# Designing a minibinder against YdaF

The target is the putative ribosomal N-acetyltransferase YdaF from Streptococcus.

Target sequence: MTRAELPERLETERLVLRVRTVADVVDIFDYASRPEVSYPAGFHPVKSLEDEIYYLEHILPERNEKNNLPAGYGIVVKGTDKVIGSVDFPRRHEDDVLEIGYILHLDHWGLGYVPEAARTLIDLAFKELDLHKIELTCFGYNLQSQRVAEKLGFTLEARIRDRKDAQGNRCDDLRYGLLKSEWEVI

Starting binder: NREATDRYTRLAAEGESLLEFVKFLFDQVQAAEASGDEEYAAEMRALIKEMLREYLEIERQLEEVARQ

Backbone model:
Amino acid sequence: MTRAELPERLETERLVLRVRTVADVVDIFDYASRPEVSYPAGFHPVKSLEDEIYYLEHILPERNEKNNLPAGYGIVVKGTDKVIGSVDFPRRHEDDVLEIGYILHLDHWGLGYVPEAARTLIDLAFKELDLHKIELTCFGYNLQSQRVAEKLGFTLEARIRDRKDAQGNRCDDLRYGLLKSEWEVI
Amino acid sequence: NREATDRYTRLAAEGESLLEFVKFLFDQVQAAEASGDEEYAAEMRALIKEMLREYLEIERQLEEVARQ
Repeated sequence: MTRAELPERLETERLVLRVRTVADVVDIFDYASRPEVSYPAGFHPVKSLEDEIYYLEHILPERNEKNNLPAGYGIVVKGTDKVIGSVDFPRRHEDDVLEIGYILHLDHWGLGYVPEAARTLIDLAFKELDLHKIELTCFGYNLQSQRVAEKLGFTLEARIRDRKDAQGNRCDDLRYGLLKSEWEVI
Repeated sequence: NREATDRYTRLAAEGESLLEFVKFLFDQVQAAEASGDEEYAAEMRALIKEMLREYLEIERQLEEVARQ
């Protein structure tokens, strides 16, 4: 498979999903600098705009090229111009197995935005990227992400006890999977 | 050629200046939010976004010049 390409823009009922650029860096910093958002998502809070610009211009494109990953999407509520989160594929586990990831601004939790965005990306990915399976990993304390996995029809496949998060704290690492054949039934 | 190199140099300097001004404005946003001046912070955030769009256009032009 060549470098994976998905459309630059998608729409859901309430959301626009679009590629992020440096023009979004302040919006991204608003949520990615917050420990309440970053640590459950597996990274240290972003410390400066310069760090986020560097991430968008260098780290993310290089990661995607190295691992043959499609560009991720910023989450935007229709009628606004503000990126409030993202949904993407941060890791490839096999030629036809990707891991999905997502982040959302704290002020927008509880409205079903992540399941809405993720469902749209998953559907597109199974159709366009010839995937067999999509995986999702979250910490045992991250009840929101566990509920997202359940809403999307993921199966809990493993609980890996006593791993470390980005802060060095011990927590279980939950592994979920979703097969293409399961998605086509849903 | 010298003309393309001079143009590249000017565009690069404009982009660098624009990002330095964005950093300055963002410091103002953070200070305003810390003091509760949300209206000023929102105005500065809108300005920053417009300036970052201008920066992206400069980057596009730099890529065009580099291809020459």

Every structure and outcome here is a computed prediction, untested by experiment.

## Trial 1

Problem: What does V29Y, in the binder's first helix, do?

Solution: Predicted affinity rises, and the variant becomes the incumbent, the best design so far. Valine made no steady contact, whereas the longer tyrosine rests against target V26 and hydrogen-bonds to target D30. Binder R45 meanwhile moves its salt bridge from D30 to target D27 and D81.

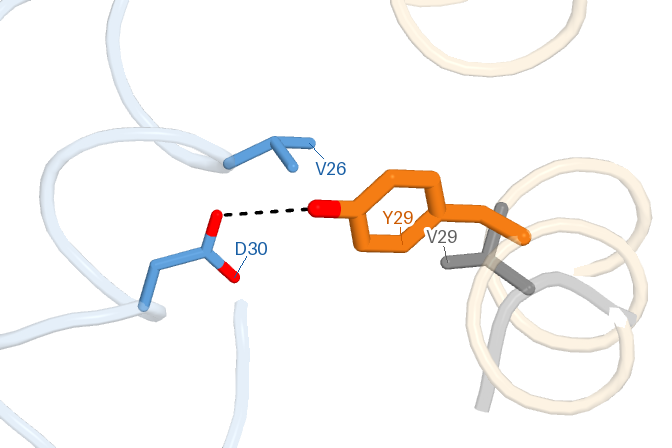
V29Y beside target V26 and D30, with old side chains gray, new ones orange and target residues blue. Throughout, dashed lines are the polar contacts of just the one model drawn; the text goes by what most predictions agree on, which may be fewer bonds.

## Trial 2

Problem: How does R45M, in the second helix, fare?

Solution: It scores far below the incumbent. Methionine touches target V26 but gives up arginine's salt bridges to target D27 and D81, and binder Y29 loses its contacts too. This acidic patch appears to need a positive partner.

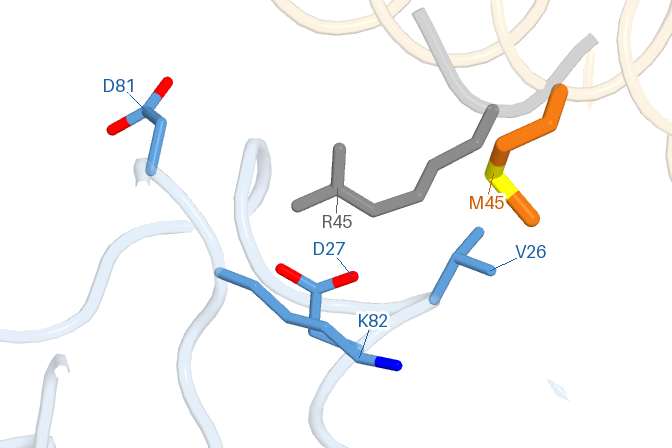
R45M with target V26, D27, D81 and K82.

## Trial 3

Problem: Does N1S/D6A, at the binder's N-terminal end, matter?

Solution: Predicted affinity is essentially unchanged, and the incumbent stays. Neither position holds a steady contact before or after, although binder K49 loses its salt bridge to target D24.

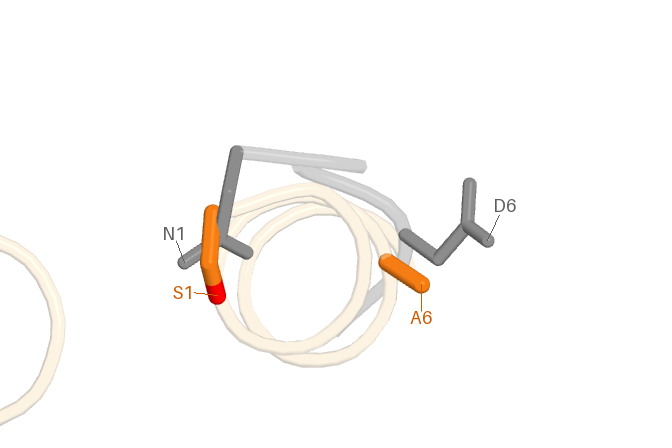
N1S/D6A, with no target residue near enough to draw.

## Trial 4

Problem: What follows from L52K/Y55D in the second helix?

Solution: Predicted affinity falls steeply. Binder L52 lay against target V22 and A23, while Y55 grazed target V22 and E57. The variant cannot be placed reliably, so its contacts are unknown. Charges plausibly suit this nonpolar patch poorly, but either change could be responsible.

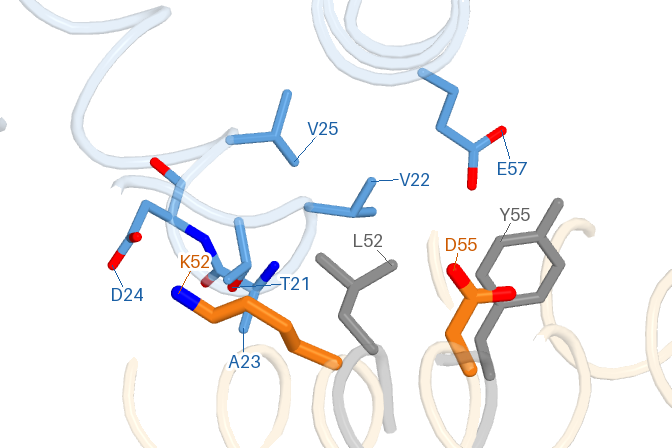
L52K/Y55D laid onto the earlier pose, with target T21 through V25 and E57.

## Trial 5

Problem: What is the effect of K49L, one turn along from binder R45?

Solution: The variant scores below the incumbent. Leucine keeps contact with target A23 and removes a like-charge encounter with target R18, but forfeits salt bridges to target D24, D27 and D81. Those charge pairs seem to be worth more.

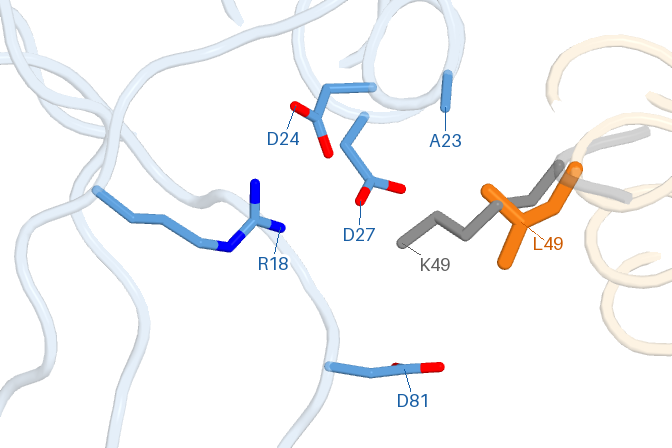
K49L with target R18, A23, D24, D27 and D81.

## Trial 6

Problem: Where does L18I/E33K, in the first helix, leave the design?

Solution: It scores above the incumbent and replaces it. Position 18 has no steady target contact with either side chain. E33 had none either, while K33 just reaches target D30. A positive charge near that aspartate may help, though the two changes are not separated.

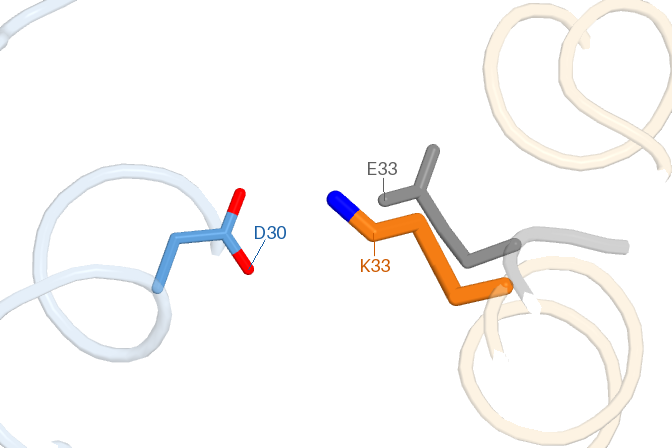
E33K beside target D30.

## Trial 7

Problem: What happens with Y29M/K33E, a turn apart in the first helix?

Solution: Predicted affinity falls. Methionine still lies against target V26 but loses tyrosine's hydrogen bond to target D30, and E33 puts a negative charge beside that aspartate. Binder R45 also lets go of target D81. Any of these could contribute.

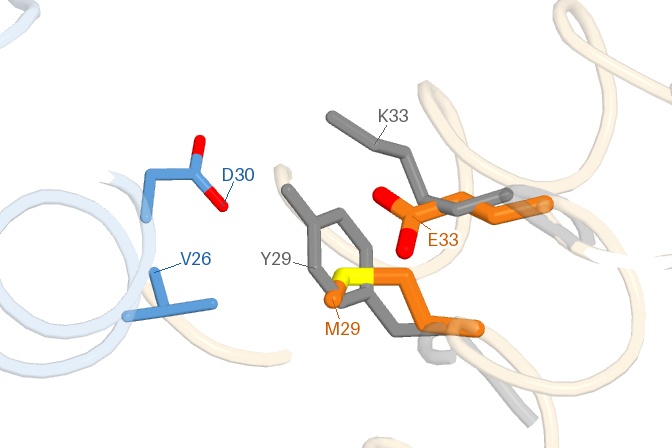
Y29M/K33E with target V26 and D30.

## Trial 8

Problem: How much does E59Q, late in the second helix, alter things?

Solution: Predicted affinity holds level, so the incumbent remains. Neutral glutamine removes a like-charge pairing with target E57, and binder Y55 gains a hydrogen bond to that glutamate. The repulsion was apparently costing little.

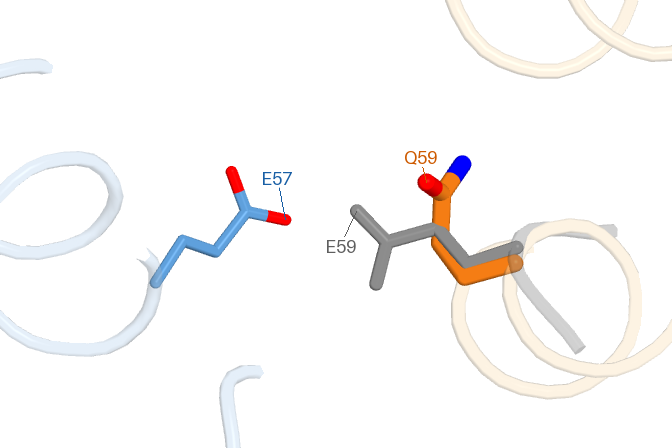
E59Q near target E57.

## Trial 9

Problem: How do the first-helix neighbors V22F/K23R perform?

Solution: They score far below the incumbent. Binder V22 only brushed target L49, whereas phenylalanine meets target V25, L49 and I53. Arginine turns lysine's faint contact with target E50 into a salt bridge. These added contacts do not explain the loss, though the ring may be too bulky here.

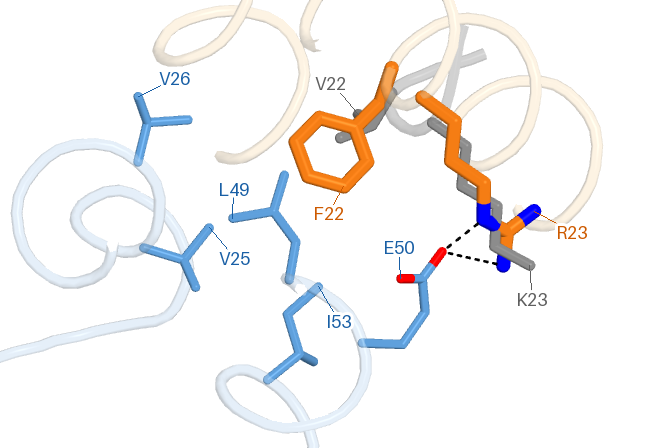
V22F/K23R with target V25, V26, L49, E50 and I53.

## Trial 10

Problem: What comes of K23R/Y55H, with a change in each helix?

Solution: Predicted affinity falls. R23 again pairs with target E50, and histidine trades tyrosine's light contacts with target V22 and E57 for a hydrogen bond to E57. The contacts offer no clear cause, and K23R, never tried alone, cannot be assigned the blame.

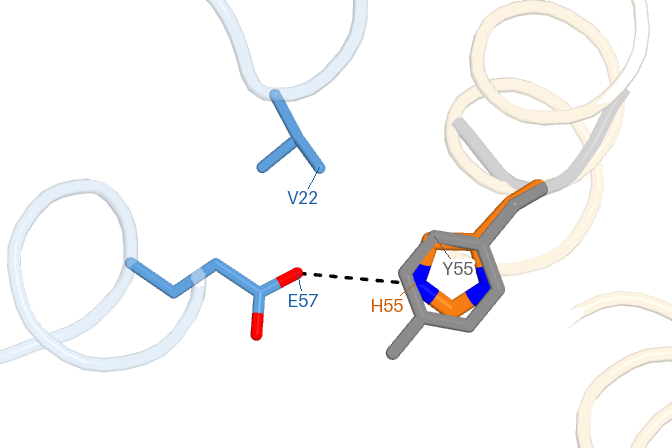
Y55H with target V22 and E57.

## Trial 11

Problem: What does E59N do in the second helix?

Solution: It scores about level with the incumbent, which stays. Asparagine removes the negative charge near target E57 and only skims that residue. As with glutamine, relieving the repulsion brings no evident benefit.

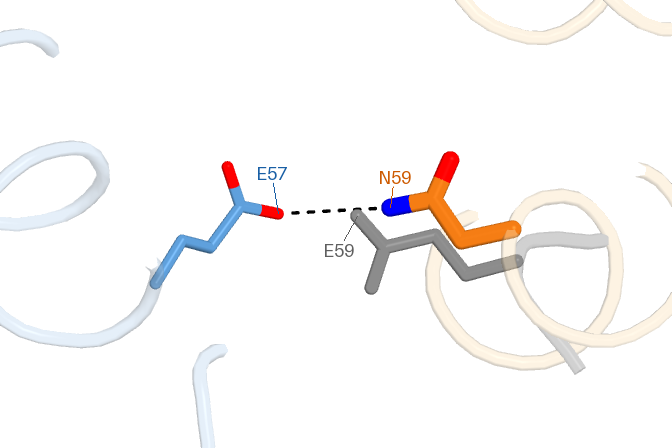
E59N near target E57.

## Trial 12

Problem: How does L56Y/E59D, also in the second helix, compare?

Solution: The pair scores below the incumbent. Tyrosine rests on target V22 as leucine did, and aspartate retains the like charge near target E57. Binder K49 loses touch with target A23. The larger ring may fit less well, but its effect is not isolated.

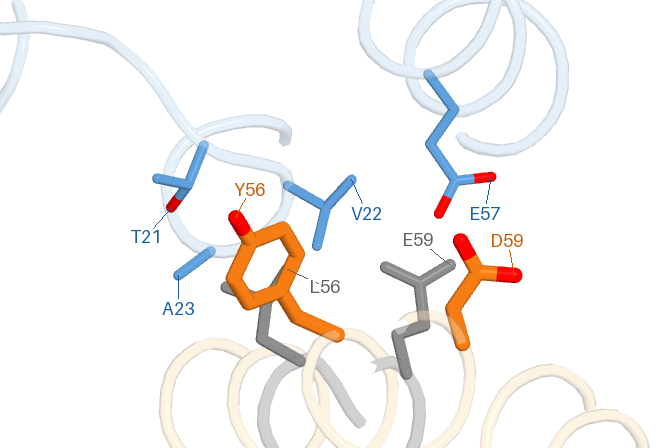
L56Y/E59D with target T21, V22, A23 and E57.

## Trial 13

Problem: What results from L52I/E59Y along the same helix?

Solution: Predicted affinity falls sharply. Isoleucine keeps leucine's contacts with target V22 and A23, while tyrosine removes the charge near target E57 and grazes target H58. Binder K49 gains a salt bridge to target D81 but loses those to D24 and D27. That loss may matter, though which change causes it is unclear.

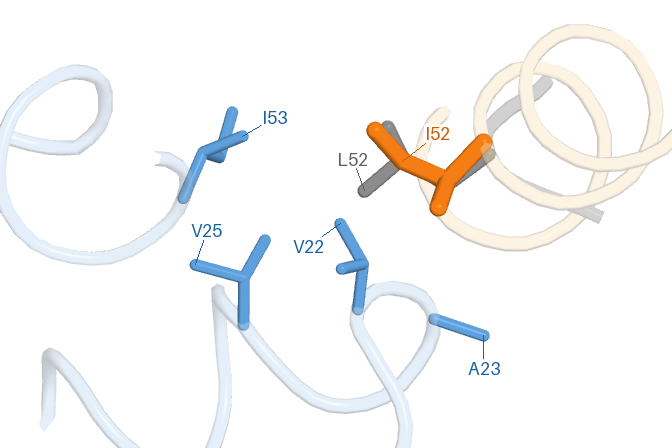
L52I with target V22, A23, V25 and I53.

## Trial 14

Problem: How does the first helix respond to F26Y/K33S?

Solution: The variant scores far below the incumbent. Tyrosine contacts target V26, F29 and L49, just as phenylalanine did, and serine loses lysine's slight contact with target D30. A poorly accommodated hydroxyl or the missing charge could be responsible, but the contacts hardly account for so large a drop.

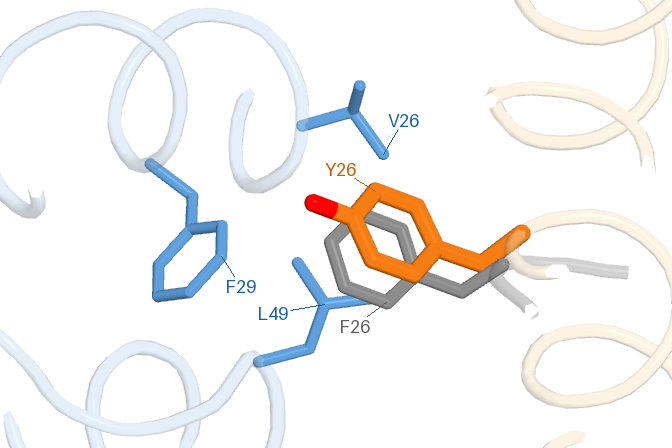
F26Y with target V26, F29 and L49.

## Trial 15

Problem: What does F26H/L56I, spanning both helices, bring?

Solution: Predicted affinity rises, making this the new incumbent. The smaller histidine ring keeps target F29 and L49 but leaves target V26, which binder K49 now touches. Isoleucine covers target V22 and A23, where leucine reached only V22. A closer fit at either site could explain the gain.

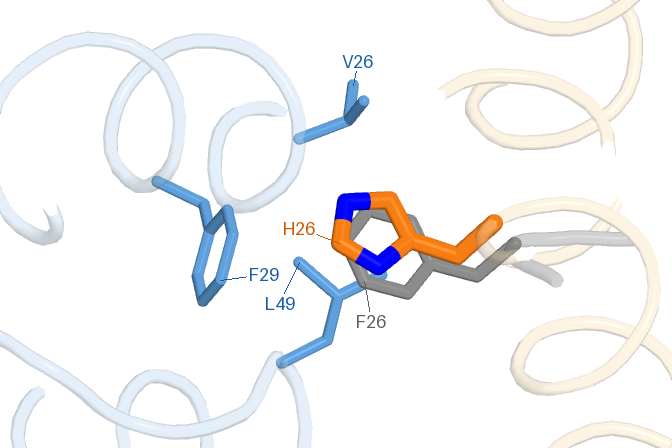
F26H with target V26, F29 and L49.

## Trial 16

Problem: Where does Y29I/Q30E, in the first helix, land?

Solution: Far below the incumbent in predicted affinity. Isoleucine scarcely reaches target V26 and loses tyrosine's packing and hydrogen bond with target D30. Glutamate gives up glutamine's faint contacts with target F29 and D30 and adds negative charge to the area. The result is consistent with a need for tyrosine, without isolating it.

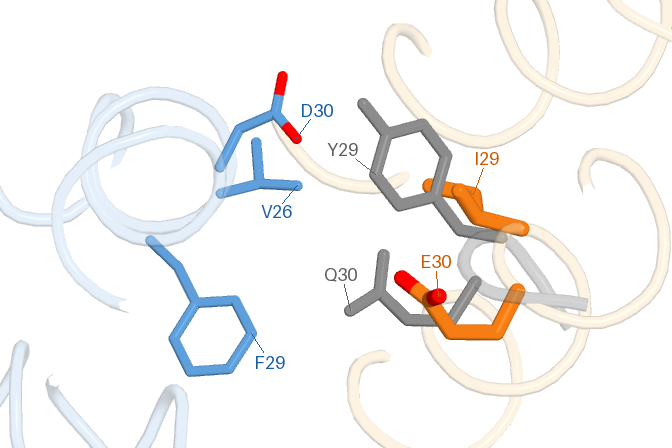
Y29I/Q30E with target V26, F29 and D30.

## Trial 17

Problem: What is the result of I56W in the second helix?

Solution: Predicted affinity falls. Isoleucine sat against target V22 and A23, whereas tryptophan only brushes target V22 and E57. As the tyrosine variant also suggested, a large ring seems ill suited to this small patch.

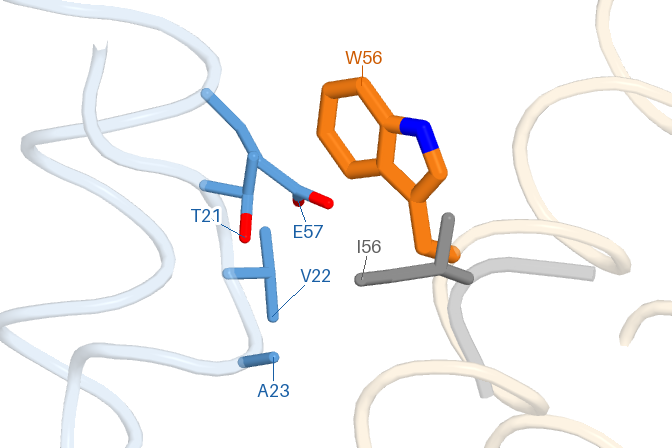
I56W with target T21, V22, A23 and E57.

## What the predictions favor

The best design comes from trial 15 and carries L18I/F26H/V29Y/E33K/L56I. It scores far above the start, with a confidently predicted interface.

Final binder: NREATDRYTRLAAEGESILEFVKFLHDQYQAAKASGDEEYAAEMRALIKEMLREYIEIERQLEEVARQ

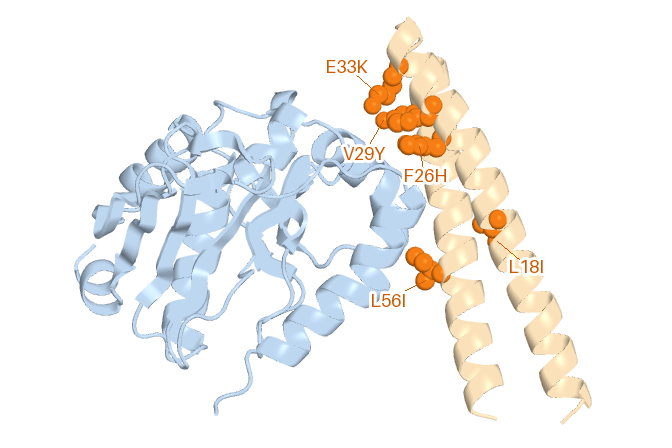
The final complex, with target pale blue, binder pale orange and side chains that differ from the start as orange spheres.

The predictions favor positive, hydrogen-bonding side chains opposite the target's aspartates. Binder R45 pairs with target D27 and D81, and binder K49 with target D24 and D27. A nonpolar replacement at either position lowers predicted affinity. Target D30 is served by binder Y29, which also covers target V26, and by binder K33, which forms a salt bridge in the final model.

The target's nonpolar surface appears to prefer moderate sizes: binder L52 and I56 over target V22 and A23, binder I48 against target V26, and the compact ring of binder H26 against target F29 and L49. The evidence for H26, K33 and I56 rests largely on paired changes.

The predictions argue against large rings at binder position 56 and, less certainly, against a ring at 22, charges at 52 and 55, and acidic side chains near target D30. Neutralizing binder E59 or altering the binder's N-terminal end makes little predicted difference.